# Designing a minibinder against a DUF3227 domain-containing protein

The target was a DUF3227 domain-containing protein from a Candidatus Bathyarchaeota archaeon.

Target sequence: MLMNENWRSVKEEKMHRLNRLLLKAIHESLDFGEVIIRFIELNSSIRKDEIVYNPGAFAREMEKIFGVSSAIMLEAIVKRLYTNLGIKIENKKRSFQEYIIEAAKSIV

Starting minibinder sequence: SDEELLQEVFELIDQVAPTEEKKKRMKKTVRQLAKQLRERLEEELEAAGAGEKAEKIIKRELRKFREHMKRFLSFGVAEKNQ

Predicted complex (target, then binder):
């Protein structure tokens, strides 16, 4: 019937919502966030509506653009995302990808 | 100074930003990123015992940041002018 498709649709809706929140966090933490996203879409296979499915690739593209300072920018994005979600950032060294994966587990 | 190092970035912001308010906000963000980069490097280099070498390393990283920002903003200017 439609039960398996409904479960896939629910998961997809949660990931789409997380991606919208991630885009919001990018724009709130960086005044040139829209230009960053457009640049990445033009110079990579990454689509803005699918960042949460491969956050490692997004982080790599950010590093190509901004070098070492990408780490600071990604950290600012994560802090804003977690604040907007109401989630505490653990005092642990994690990659951008790991933070996004943990955020995905925390949304219902 | 770090501010002087960033002047070429600010000139590109003047070209890409649509309003004076946006120019100010973008420049503020760039200054803030550069300050945060310096602070993180100072912490790491102090922990590593870099001593007198620290400032030379920091300036090198800030120049890399400048070049990355220039490349990014130049691309943005070209896109805007198409």

All structures and changes in binding described here were computed, and none was checked by experiment.

## T29Q and Q36L

With T29Q and Q36L together in the binder's second helix, the modelled interface improved greatly. T29 had hydrogen-bonded to target D31 and rested against F32. The longer Q29 hydrogen-bonded to the backbone of target S29 and D31 and lay against L30 and D31. L36 kept the contact that Q36 had made with target I72, now with a nonpolar side chain. Either mutation could explain the gain, and both entered the parent sequence.

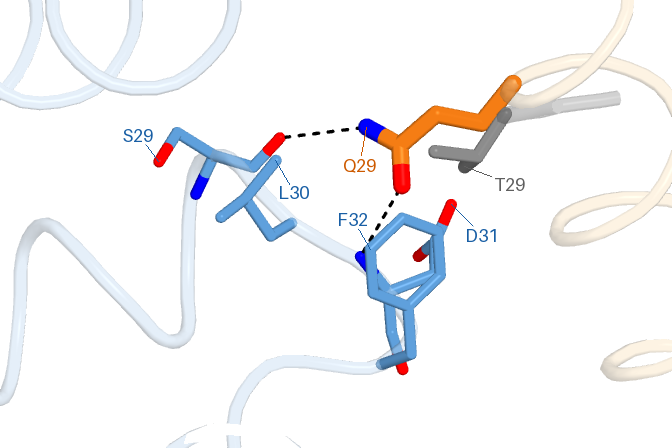
T29Q, with the old side chain in gray, the new one in orange, and target S29, L30, D31 and F32 in blue. The close-ups each come from a single predicted structure, whose polar contacts are dashed; a bond that most other predictions lack is treated as absent in the text.

## R40M

R40M, also in the second helix, was predicted to be very damaging. R40 had formed a salt bridge with target E75, whereas the uncharged methionine settled against target V68 and I72. This nonpolar contact apparently could not replace the charge pair, and the parent sequence kept R40.

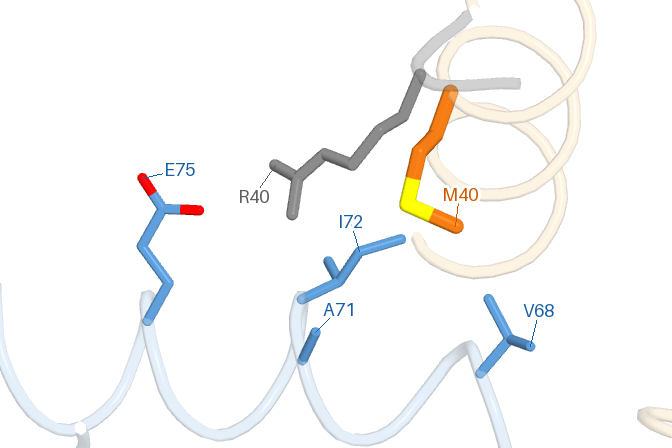
R40M beside target V68, A71, I72 and E75.

## R71M

In the binder's third helix, R71M was predicted to be tolerated, with no clear benefit. R71 had only grazed target K64 and I65, and M71 made fuller contact with I65. The position probably contributed little, and the mutation was not kept.

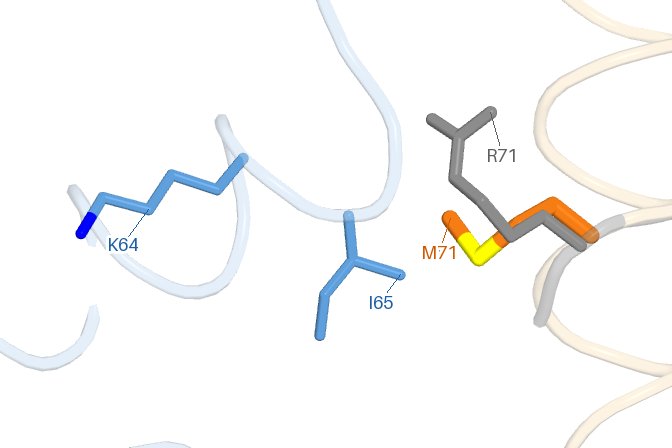
R71M near target K64 and I65.

## R40Q

The R40Q variant was expected to be a much weaker binder than the parent sequence. Glutamine is polar but neutral, so the salt bridge with target E75 disappeared, leaving just a glancing contact with I72. Polarity alone seemed insufficient, and R40 stayed.

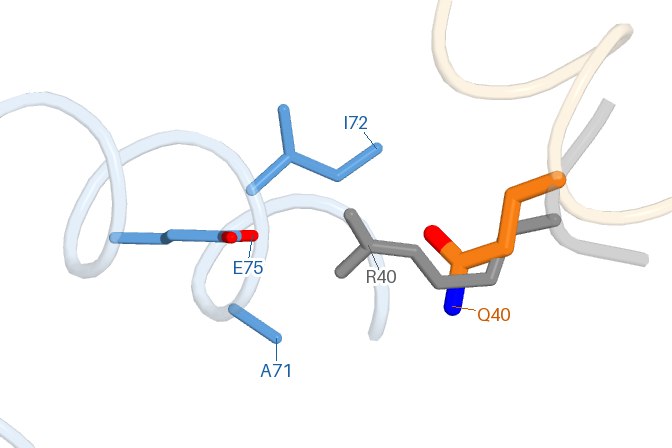
R40Q with target A71, I72 and E75.

## R25Y and L36I

Combining R25Y and L36I in the second helix was predicted to be highly damaging. In the parent sequence, R25 formed a salt bridge with target D31, and L36 lay against target I72. Tyrosine removes the charge, and isoleucine branches closer to the backbone than leucine. The variant could not be placed reliably on the target, so its contacts and each mutation's share of the loss remained unknown. Neither was kept.

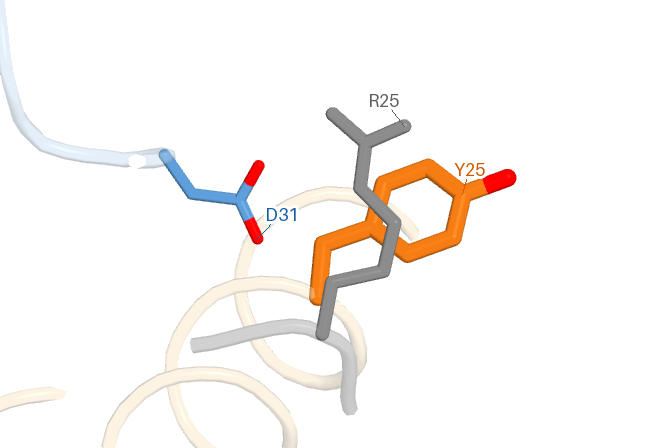
R25Y next to target D31.

## Q29N and R40M

With Q29N and R40M, the modelled interface deteriorated sharply, and the binding orientation became uncertain. Asparagine might be too short to reach the backbone of target S29 and D31 as Q29 had, and methionine cannot form a salt bridge with E75. Since R40M alone had already caused a large predicted loss, this variant said little about Q29N. Both were discarded.

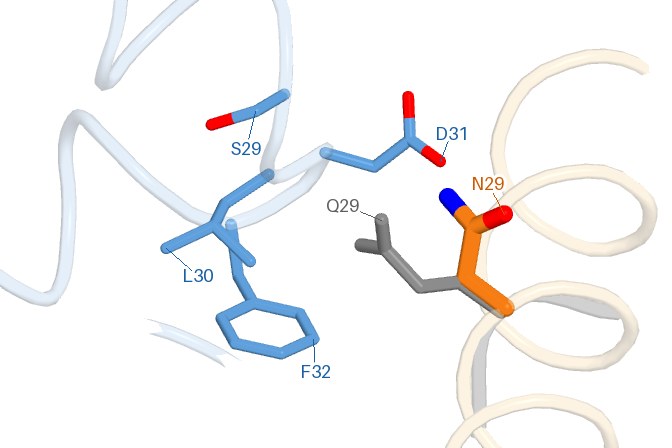
Q29N near target S29, L30, D31 and F32, with the variant overlaid on the earlier design's pose.

## H68R

H68R, in the third helix, was predicted to be advantageous. H68 had hydrogen-bonded to the backbone of target I65 and touched F66 and G67. Arginine preserved these contacts and also bonded to the backbone of K64, while binder F75 gained contact with target R38. The target helix ends near here, and a long, positive hydrogen-bond donor plausibly suited its exposed carbonyls. R68 joined the parent sequence.

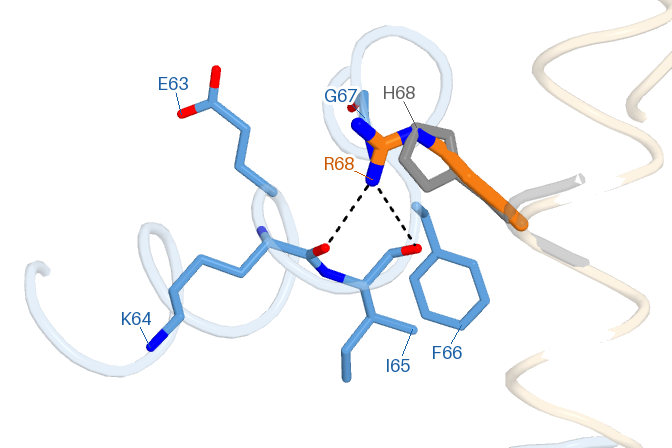
H68R alongside target E63, K64, I65, F66 and G67.

## R40V

R40V made the modelled interface deteriorate severely. The short valine lost the salt bridge with target E75 and scarcely reached I72. Elsewhere, binder I13 and V30 lost contact with target F32, suggesting that the disturbance spread. The mutation was rejected.

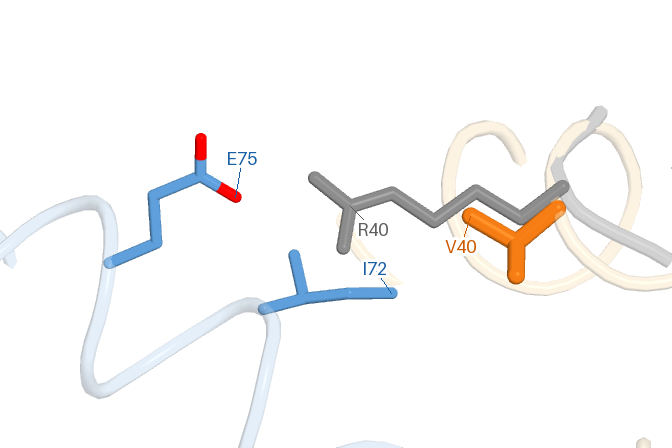
R40V facing target I72 and E75.

## F65L

F65L, in the third helix, was expected to give a weaker binder. The phenylalanine ring had rested on target S69, which the smaller leucine only brushed. Binder L33 gained contacts with target S69 and I72, but binder R68 lost its hydrogen bond to the I65 backbone. The ring's bulk may have helped seat this helix, and F65 was retained.

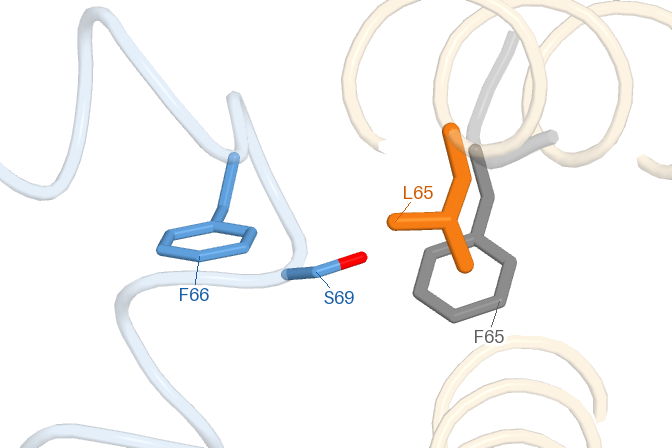
F65L near target F66 and S69.

## F72Y

A large deterioration of the modelled interface followed F72Y in the third helix. F72 had occupied a hydrophobic patch formed by target F32, V35, I36, F39, I65 and F66. Tyrosine lost F39 and I65, and binder R68 lost its hydrogen bond to the I65 backbone. The added hydroxyl was probably too polar or too bulky for this site, so it was not adopted.

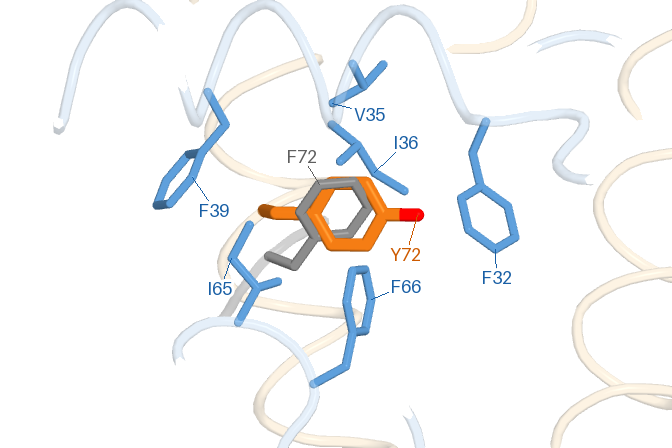
F72Y among target F32, V35, I36, F39, I65 and F66.

## F75H

The F75H variant, altered one helical turn further along, was expected to bind far more weakly. F75 had covered target V35, R38, F39 and L42, but histidine touched only F39. The hydrogen bond from binder R68 to the target I65 backbone also vanished. A smaller, more polar ring seemed a poor cover for this largely nonpolar surface, and F75 stayed.

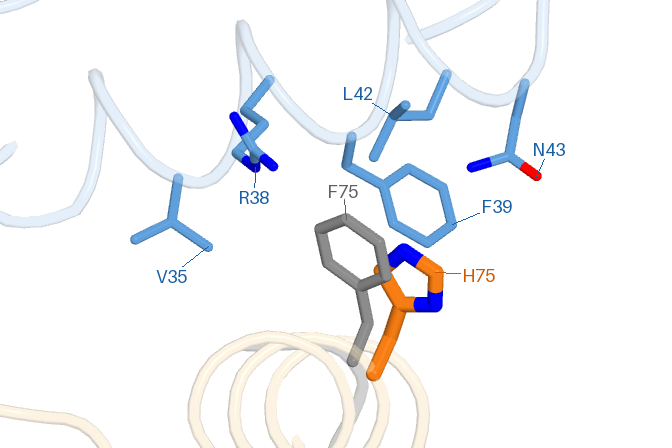
F75H with target V35, R38, F39, L42 and N43.

## R40A

R40A was predicted to be strongly damaging. Alanine made no lasting contact with the target, giving up both I72 and the salt bridge with E75. The missing positive charge was common to every substitution at this position, making it the likeliest cause. The parent sequence was unchanged.

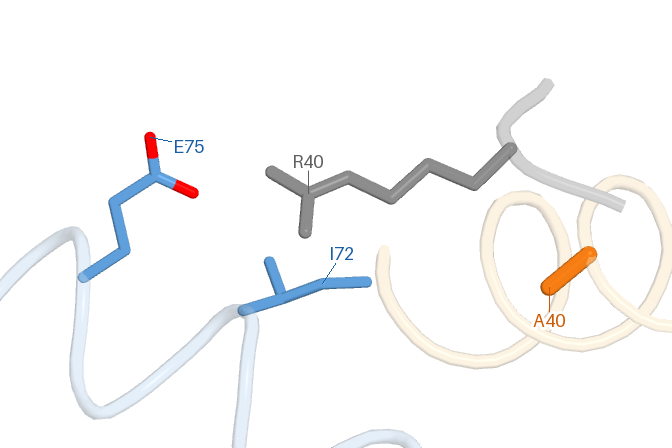
R40A opposite target I72 and E75.

## F72L

With F72L, the modelled interface improved. Leucine kept the ring's contacts with target F32, V35, I36, F39 and F66, while contact with I65 passed to binder R68. Around target F32, binder Q29 and L33 gained contact as I13, V30 and L73 lost it. The contacts alone did not explain the gain, although a compact nonpolar side chain may have fitted more comfortably than either aromatic ring. L72 entered the parent sequence.

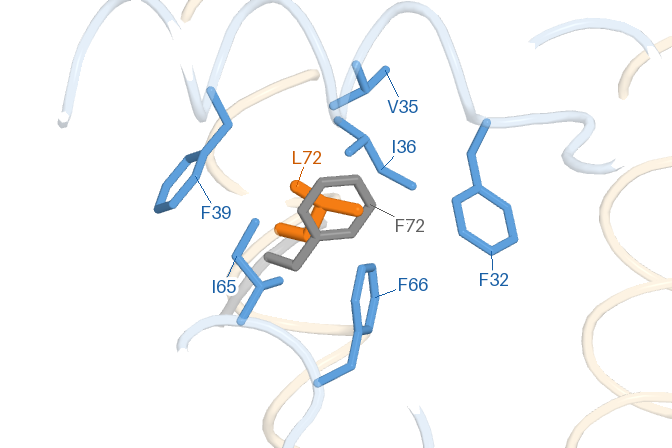
F72L amid target F32, V35, I36, F39, I65 and F66.

## L33V and R40V

The second-helix pair L33V and R40V was predicted to be damaging. L33 had touched target F32 and M73, whereas V33 reached only M73. V40 lost I72 and the salt bridge with E75, and binder L72 lost contact with target F32. R40V had already fared badly in an earlier parent sequence, so the effect of L33V could not be separated. Neither was carried forward.

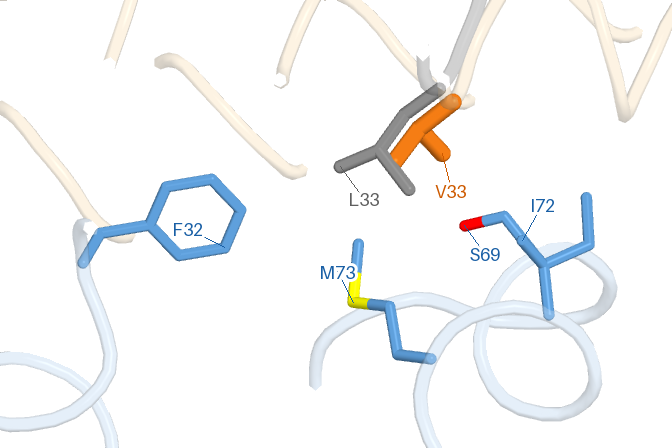
L33V near target F32, S69, I72 and M73.

## F75W

F75W left the modelled interface about as good as before. Tryptophan covered target V35, R38, F39 and L42, just as phenylalanine had. Binder L72 gained target I65 but lost F32 and I36. Unlike histidine, the larger ring seemed to supply enough nonpolar surface, but without a clear advantage it was not kept.

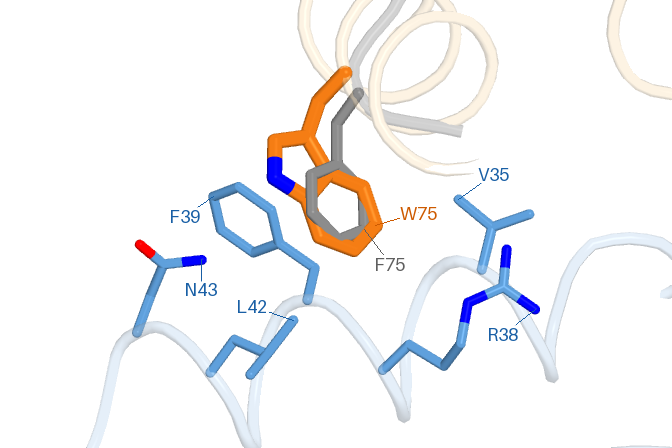
F75W against target V35, R38, F39, L42 and N43.

## G76A

G76A, in the third helix, was predicted to be tolerated. G76 had hardly reached target V35, and alanine's methyl group made contact with it. There was apparently room for a small side chain but little to gain, so G76 remained.

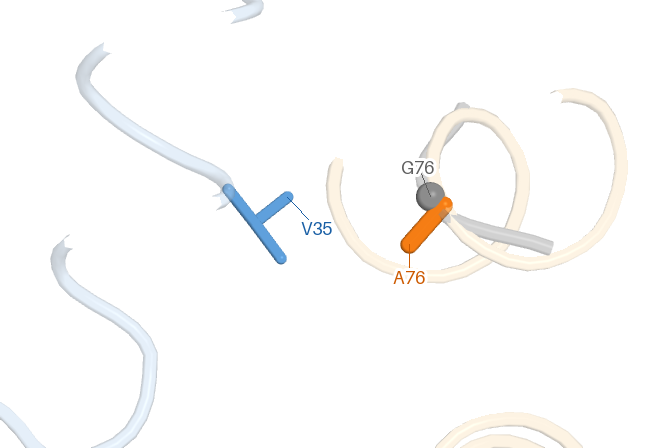
G76A beside target V35.

## The final design

The best design carried T29Q, Q36L, H68R and F72L. Its interface was modelled with confidence, and it was expected to be a much stronger binder than the starting design.

Final sequence: SDEELLQEVFELIDQVAPTEEKKKRMKKQVRQLAKLLRERLEEELEAAGAGEKAEKIIKRELRKFRERMKRLLSFGVAEKNQ

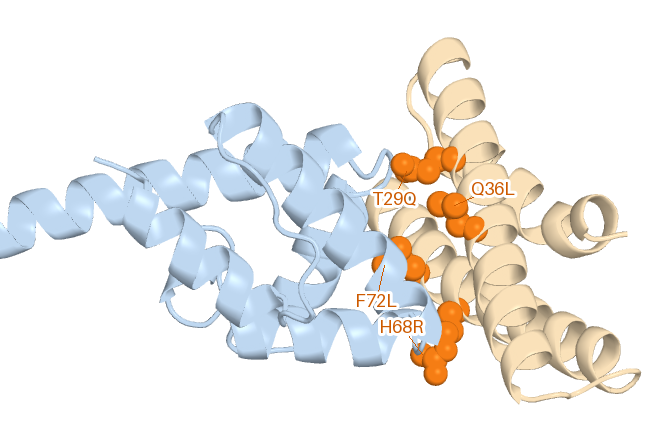
The final complex, with the target in pale blue, the binder in pale orange, and side chains that differ from the start as orange spheres.

## What this target wants from a binder

The predictions favored nonpolar coverage of the target surface around F32, V35, I36, F39, L42 and F66. Leucine did best among the residues tried at binder position 72, and position 75 suited phenylalanine or tryptophan. Binder F65 was preferred to leucine against target S69, while L33, L36, L37 and M69 supplied further nonpolar contacts.

Around this surface, the predictions favored long polar side chains: binder R40 paired with target E75, and R68 bonded to the backbone of K64 and I65. At the target's D31 loop, binder Q29 bonded to the backbone and R25 formed a salt bridge, although neither was tested alone. Q29 and L36 were favored only as a pair.

Binder positions 71 and 76 accepted the mutations tried without a clear predicted gain. The predictions argued most consistently against removing the positive charge at position 40, and also against tyrosine at 72 and histidine at 75.